Side-chain edits in a minibinder against a Vibrio transglutaminase

The chemical problem at this site was to cover a patch of leucine, isoleucine and valine while accommodating the lysine, arginine and glutamate around it. The target was the T1SS associated transglutaminase from Vibrio ishigakensis, and the binder was a helical protein of 64 residues. Nobody measured binding here; every structure and outcome was computed.

Target sequence: MVNTINNHYNNTYSYEYDKNIYNTSDFWATPEEFKANMKGDCEDFAIAKFFELKNFGFQDVKLLLVTTQRNTKHMVASVTIHNTVYILDNARDHISYLEERKDLRFEIAFNETDVWAGHGHNSTNTIPMRLKKFQRVLKAR

Starting binder: SEVAEVFDRFFDTGDFFALVRAYAALAKRLGSPEAFREAYREAGFEDFADSFIESGHFEDYKNQ

Here is the predicted structure of the unmutated complex.
């Protein structure tokens, strides 16, 4: 099911690299806005997958802010099932195990309530999530 | 504290690049895991610092 969700979003919606407005306004679309536009950037894909995974009843779902080997900032979704972490990335047509993504530096993980350093797996150390952009997305649902 | 201000700005703006640059600069300036942990402890985030140190993030940022 997880790989089906990843492939659905990656194949149905178009990536739009928002080069002209990055650094001035990094807008995080709600799932409804993303679906209506039929296109978005990495945050929009990850957020849509996050909510779809939750809608299917997965409980341990996070959004991960990462740095790539090209030193670009990127966002992916993760889901943990029986202590195995799967990464859903708009840049990959197949889900990955966390351990397969050594090309990524995991900086911050978050969900509706908590923020973790790194990818957050097996960590109980959090601070409260207070990201205004994500709170807007949560409130709009 | 400086750590608290960095996270407050991140929560207000969502500026991920600024966040990464800020804690990379802090790691480089402090130069040791002990000093880094103490700065986070003063802000109430000491467990966050432990995660950065255990993951290798502190060493990566210090050497940038």
């Amino acid at each position: 099911m997880v790989n089906t969700i990843n492939n659905h979003y990656n194949n149905t919606y178009s990536y739009e690299y928002d080069k002209n407005i990055y650094n001035t306004s990094d807008f995080w679309a709600t799932p409804e806005e993303f679906k209506a536009n039929m296109k978005g950037d990495c945050e929009d894909f990850a957020i849509a997958k996050f909510f779809e995974l939750k809608n299917f009843g997965f409980q341990d779902v996070k959004l991960l802010l990462v740095t790539t080997q090209r030193n670009t900032k990127h966002m992916v979704a993760s889901v943990t099932i029986h202590n195995t972490v799967y990464i859903l990335d708009n840049a990959r047509d197949h889900i990955s195990y966390l351990e397969e993504r050594k090309d990524l530096r995991f900086e911050i993980a978050f969900n509706e309530t908590d923020v973790w350093a790194g990818h957050g797996h097996n960590s109980t150390n959090t601070i409260p999530m207070r990201l205004k952009k994500f709170q807007r997305v949560l409130k709009a649902r | 504290s400086e750590v608290a201000e960095v996270f407050d700005r991140f929560f207000d703006t969502g500026d991920f690049f600024a966040l990464v640059r800020a804690y990379a600069a802090l790691a480089k300036r402090l130069g040791s895991p002990e000093a880094f942990r103490e700065a986070y402890r003063e802000a109430g985030f000491e467990d966050f610092a432990d995660s950065f140190i255990e993951s290798g993030h502190f060493e990566d940022y210090k050497n940038q």

Each variant was built on the reference, meaning the best design so far, and compared with it. Edited positions always belong to the binder, and the residues they touch belong to the target.

Variant 1 made three edits: F to Y at position 10, F to L at 45 and F to L at 48. F10 had rested against L65 and L131, F45 against I127, and F48 against I108, V115, W116, A117 and I127. Per the model, this probably impaired recognition of the target. No reliable pose emerged. Smaller side chains and an added hydroxyl may have suited this greasy surface poorly.

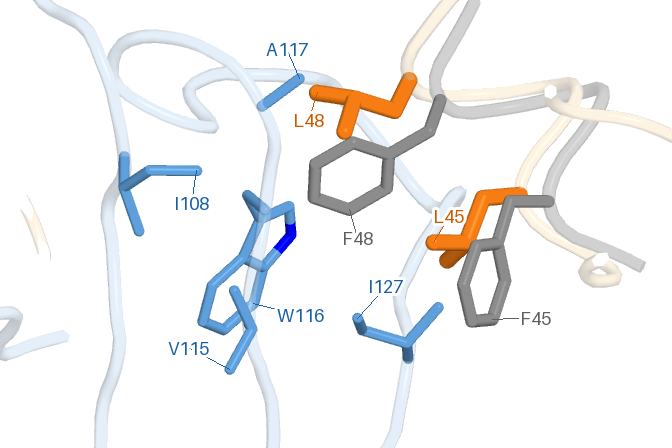
F to L at 45 and 48 overlaid on the earlier pose near target I108, W116 and I127, with old side chains gray, new ones orange and target residues blue. These views use one predicted model apiece and draw its polar contacts as dashes; the text goes by what most predictions agree on, which may be fewer bonds.

Variant 2 changed F to Q at position 7 and T to W at 13. F7 had touched I127, and T13 had made a backbone hydrogen bond to K133. The thing to know is that this pair greatly weakened the predicted interaction. The binder could not be placed with confidence, though crowding by tryptophan was one possible cause.

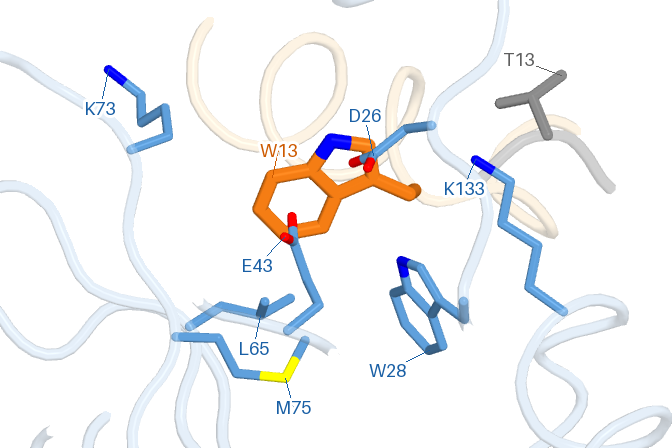
T to W at 13 overlaid on the earlier pose near target W28, L65, M75 and K133.

Variant 3 changed F to M at position 7, which lay against I127, D to N at 50, which had no stable contact, and S to A at 51, which grazed A117, S123 and N125. These edits seemed to help predicted binding, and the variant became the reference. M7 only brushed I127, but N50 reached N125 and A51 settled against A117 and N125. Elsewhere, binder D15 gained a salt bridge to K73, while binder D8 lost its bridge to R130. A closer, less charged face on the fourth helix may have contributed.

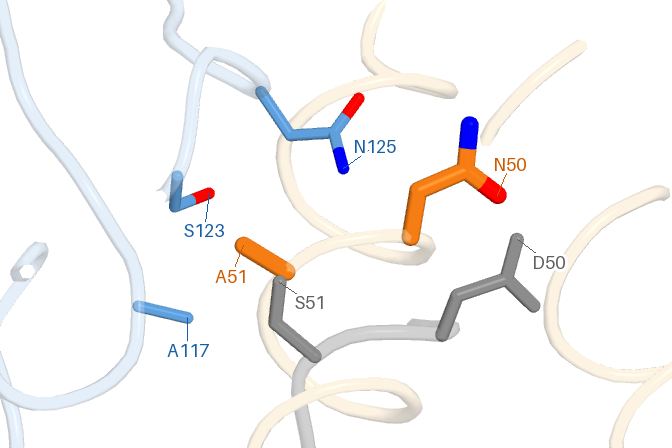
D to N at 50 and S to A at 51 beside target A117, S123 and N125.

Variant 4 changed D to G at position 12, which formed a salt bridge with K132, and Y to L at 61, which hydrogen-bonded to R105 and E107. Following these edits, the modelled complex was far less stable, with no dependable pose. Neither replacement could make those polar side-chain contacts, and glycine may also have loosened the first helix.

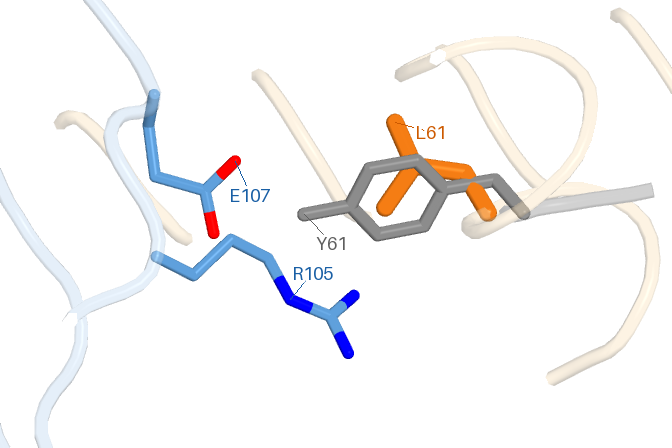
Y to L at 61 overlaid on the earlier pose beside target R105 and E107.

Variant 5 changed F to Y at positions 11 and 48, and Y to Q at 61. F11 had lain against I127, R130 and L131, F48 against the patch around I108, and Y61 against R105 and E107. The predicted affinity trailed that of the reference by a wide margin, and the placement was uncertain. Burying hydroxyls without hydrogen-bond partners could have been costly.

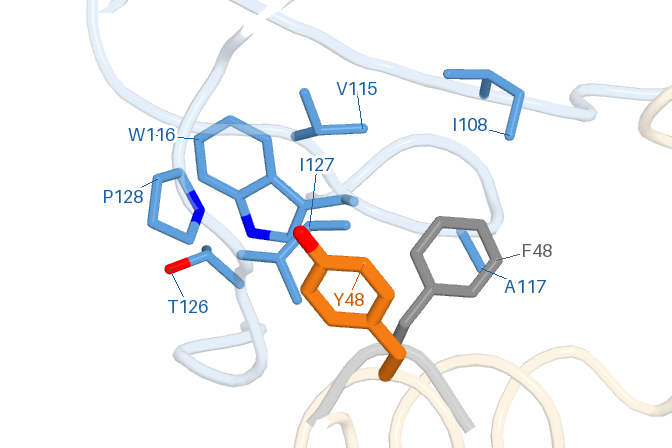
F to Y at 48 overlaid on the earlier pose among target I108, W116, A117 and I127.

Variant 6 changed F to P at position 10, F to Y at 17 and Y to K at 61. F10 had contacted L65, I108 and L131, F17 had covered T67, N71, T72 and K73, and Y61 had bonded to R105 and E107. The model suggested that this left affinity much lower than before, and it settled on no clear pose. Proline, lacking a backbone NH, plausibly disrupted the first helix.

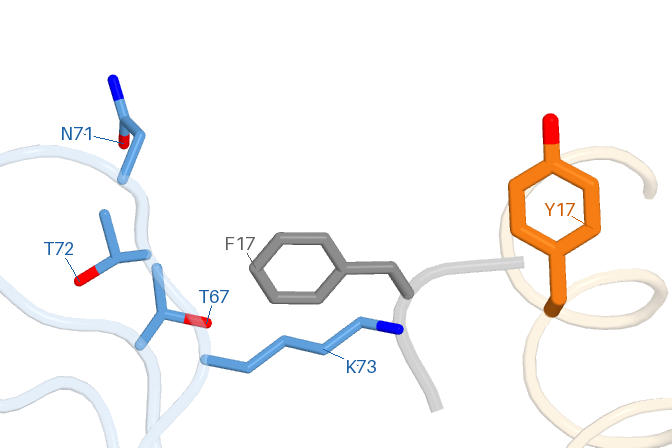
F to Y at 17 overlaid on the earlier pose by target T67, N71, T72 and K73.

Variant 7 changed D to E at position 8, F to K at 17 and F to L at 48. D8 had grazed R130, while both rings had lain across their respective patches. Per the model, this probably impaired recognition. The longer E8 did form a salt bridge with R130, but K17 touched only K73, L48 kept just I108 and A117, and binder D15 lost its bridge to K73. The lost packing apparently outweighed the new ion pair.

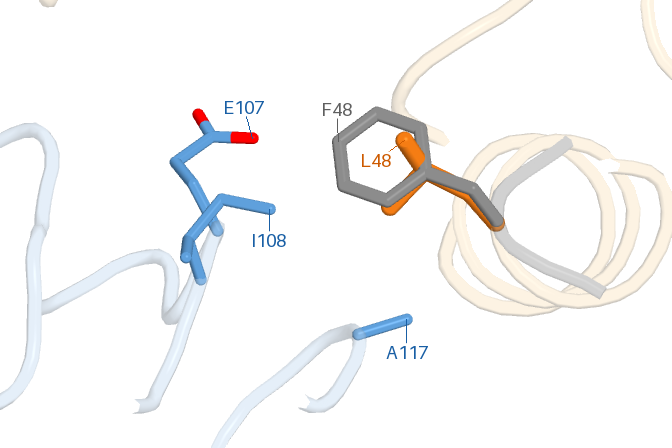
F to L at 48 near target E107, I108 and A117, with the old binder overlaid on the new pose.

Variant 8 changed D to R at position 15, the partner of K73, and F to L at 48, which spanned I108, W116, A117 and I127. The main point is that the predicted interaction was much weaker. No trustworthy pose was found. Arginine would have put a positive charge near the target's lysine, perhaps compounding the loss of the ring.

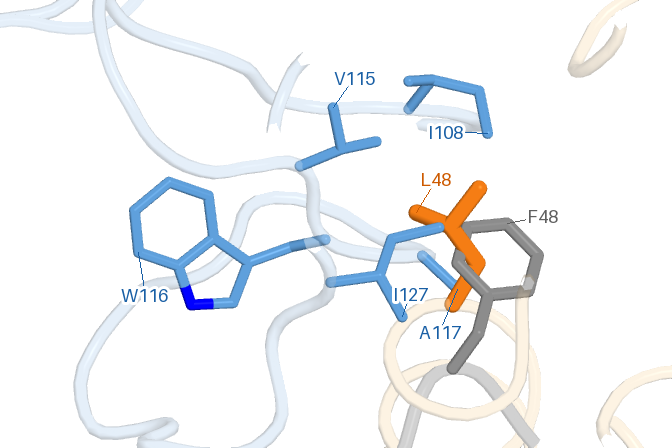
F to L at 48 overlaid on the earlier pose among target I108, W116, A117 and I127.

Variant 9 changed V to H at position 20, which touched E107, F to V at 48, on the hydrophobic patch, and N to T at 50, which touched N125. This seemed to hurt predicted binding badly, leaving the pose unresolved. Valine was probably too short to cover the same surface, and both it and threonine are poor helix formers.

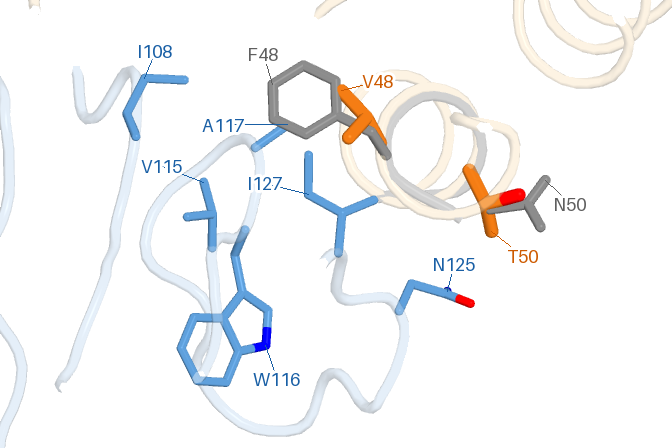
F to V at 48 and N to T at 50 overlaid on the earlier pose near target I108, N125 and I127.

Variant 10 changed F to Y at position 11, D to F at 15 and D to R at 47. F11 had covered I127, R130 and L131, D15 had paired with K73, and D47 had touched N125. Afterwards the modelled complex was far less stable and had no well-defined arrangement. Losing two acids opposite a site rich in basic residues may have mattered, as may the hydroxyl.

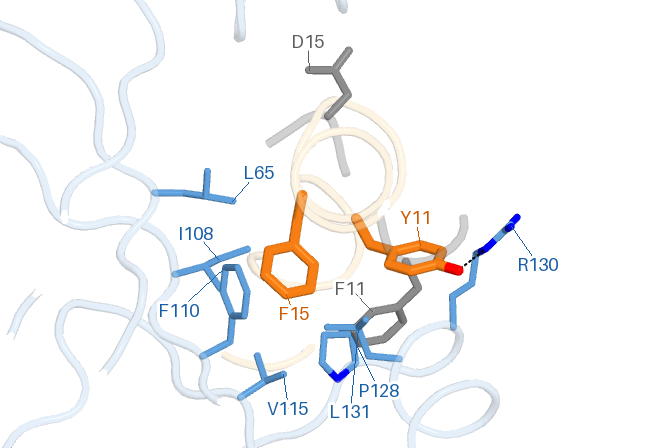
F to Y at 11 and D to F at 15, with target L65, V115, R130 and L131.

Variant 11 changed F to Y at position 17, D to N at 47 and Y to F at 61. Their partners had been T67 and N71 through K73 for F17, N125 for D47, and R105 and E107 for Y61. The expected affinity trailed that of the reference. N47 still met N125, but Y17 kept only K73, and F61, lacking the hydroxyl, lost the hydrogen bonds and merely grazed E107. Binder E54 also lost its hydrogen bond to S123. Any of these losses could have contributed.

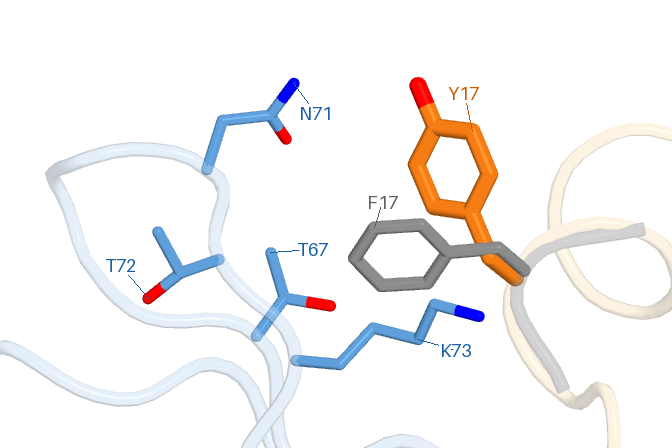
F to Y at 17 beside target T67, N71, T72 and K73.

Variant 12 changed F to W at position 11, Y to K at 23 and D to Q at 47. Besides its ring contacts, F11 had made a backbone-to-backbone hydrogen bond with K132; Y23 had brushed E107 and I108, and D47 had touched N125. The model suggested that this left affinity lower than before. W11 additionally reached V115 and K23 paired with E107, but the pose shifted, Q47 lost steady contact, and both the backbone bond and binder D15's bridge to K73 disappeared. The larger ring may have nudged the binder out of register.

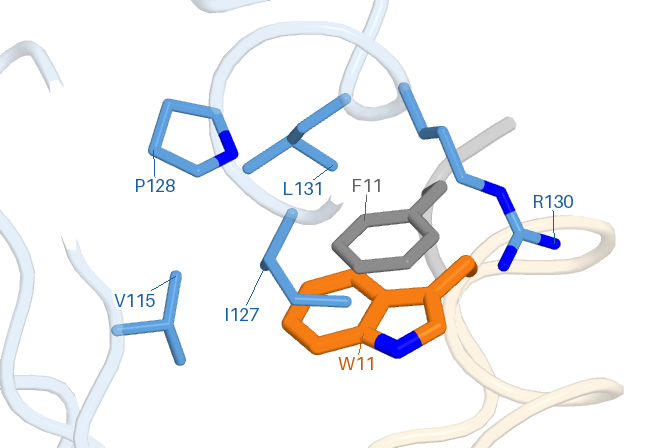
F to W at 11 among target V115, I127, R130 and L131.

Variant 13 changed F to Y at position 16 and H to Y at 57. F16 had sat against L65, V66, K73 and E107, and H57 had hydrogen-bonded to the backbone of F106. Per the model, this probably enhanced recognition, and it became the reference. Y16 kept its packing and added hydrogen bonds to the backbone of V66 and H74. Y57 kept its bond while also leaning on R105 and F106. Both hydroxyls apparently found backbone partners, which would repay the cost of leaving water.

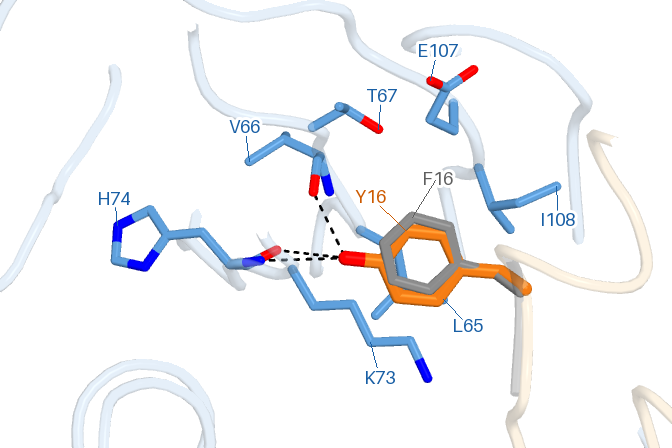
F to Y at 16 among target L65, V66, K73, H74 and E107.

Variant 14 changed F to D at position 17, which covered T67 and N71 through K73, and Y to E at 57, which engaged R105 and F106. What matters here is that the predicted interaction weakened sharply. D17 formed a salt bridge with K73, but binder D15 lost its own, and the broader ring contact vanished. E57 lost the F106 bond and sat near the like-charged E107. The likely net effect was less packing and more repulsion.

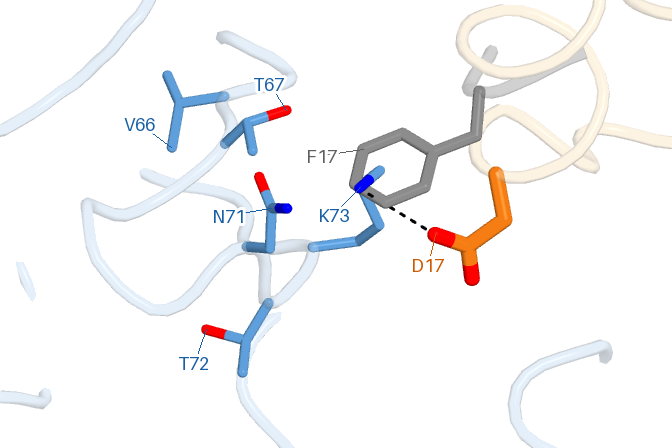
F to D at 17 beside target T67, N71, T72 and K73.

Variant 15 changed V to T at position 20, Y to L at 23 and A to V at 27. V20 had contacted E107, Y23 had only grazed it, and A27 had no lasting target contact. These edits seemed to help predicted binding and were carried forward. T20 still touched E107, while L23 and V27 made no steady contact. Binder Y57 gained G118, and binder Y61 lost its hydrogen bond to E107. These contacts did not explain the gain.

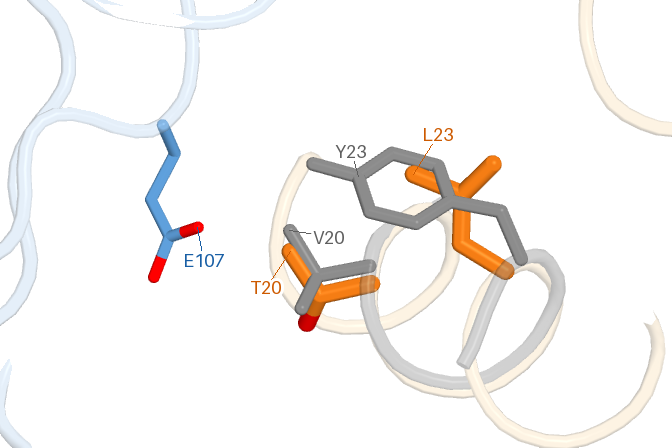
V to T at 20 and Y to L at 23 near target E107.

Variant 16 changed F to Y at positions 10, 45 and 48, whose rings together covered L65, I108, W116, A117, I127, R130 and L131. With these edits the modelled complex was much less stable, and no convincing pose remained. Unlike the hydroxyl of binder Y16, these may have found no polar partners.

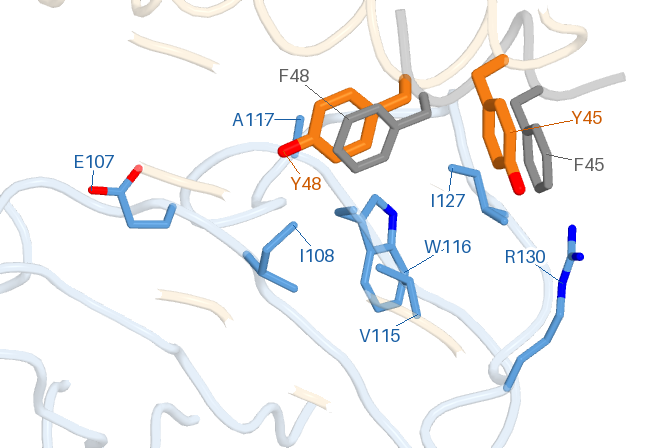
F to Y at 45 and 48 overlaid near target I108, W116, I127 and R130.

Variant 17 changed F to Q at position 11, Y to S at 16 and L to I at 19. F11 had covered I127, R130 and L131, Y16 had bonded to the backbone of V66 and H74, and L19 had touched I108. The predicted affinity fell far behind that of the reference, without a credible pose. Removing two rings presumably stripped away much of the packing.

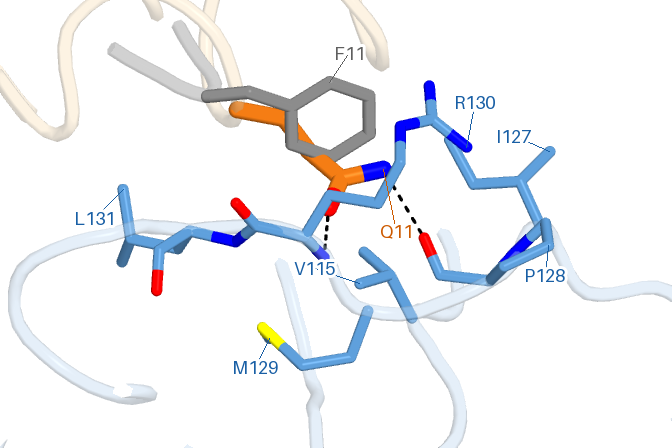
F to Q at 11 near target V115, I127, R130 and L131.

The best design overall was variant 15, which combined its own edits with those of variants 3 and 13. It was predicted to bind far better than the start, with a confidently modelled interface.

Final binder: SEVAEVMDRFFDTGDYFALTRALAALVKRLGSPEAFREAYREAGFEDFANAFIESGYFEDYKNQ

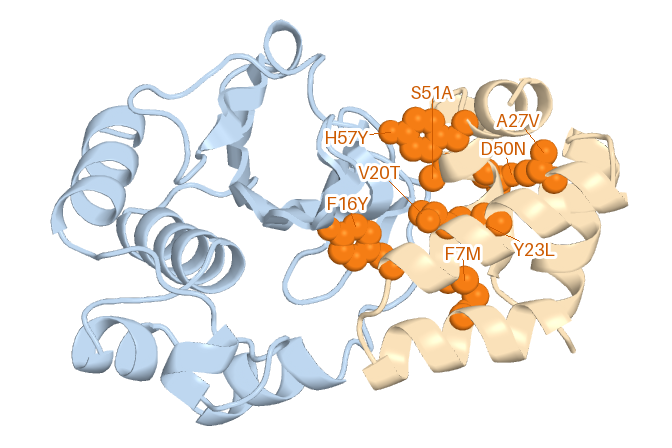
The final complex, with the target pale blue, the binder pale orange and side chains that differ from the start as orange spheres.

Because edits always came in groups, the lessons about single positions are inferences. The predictions favored phenylalanine at binder positions 10, 11, 45 and 48, covering target L65, I108, I127 and L131, and at 17, beside target T67 and K73. They favored tyrosine at 16 and 57, where the target's backbone offered hydrogen bonds, and alanine at 51 against target A117, with asparagine at 50 beside N125. Binder acids at 8, 12 and 15 paired with target R130, K132 and K73 in the final model. Every variant replacing binder Y61 fared worse, although it had no steady contact by the end. The predictions argued against shrinking the central rings, adding hydroxyls over the hydrophobic patch, placing like charges together, and giving up broad packing for a salt bridge.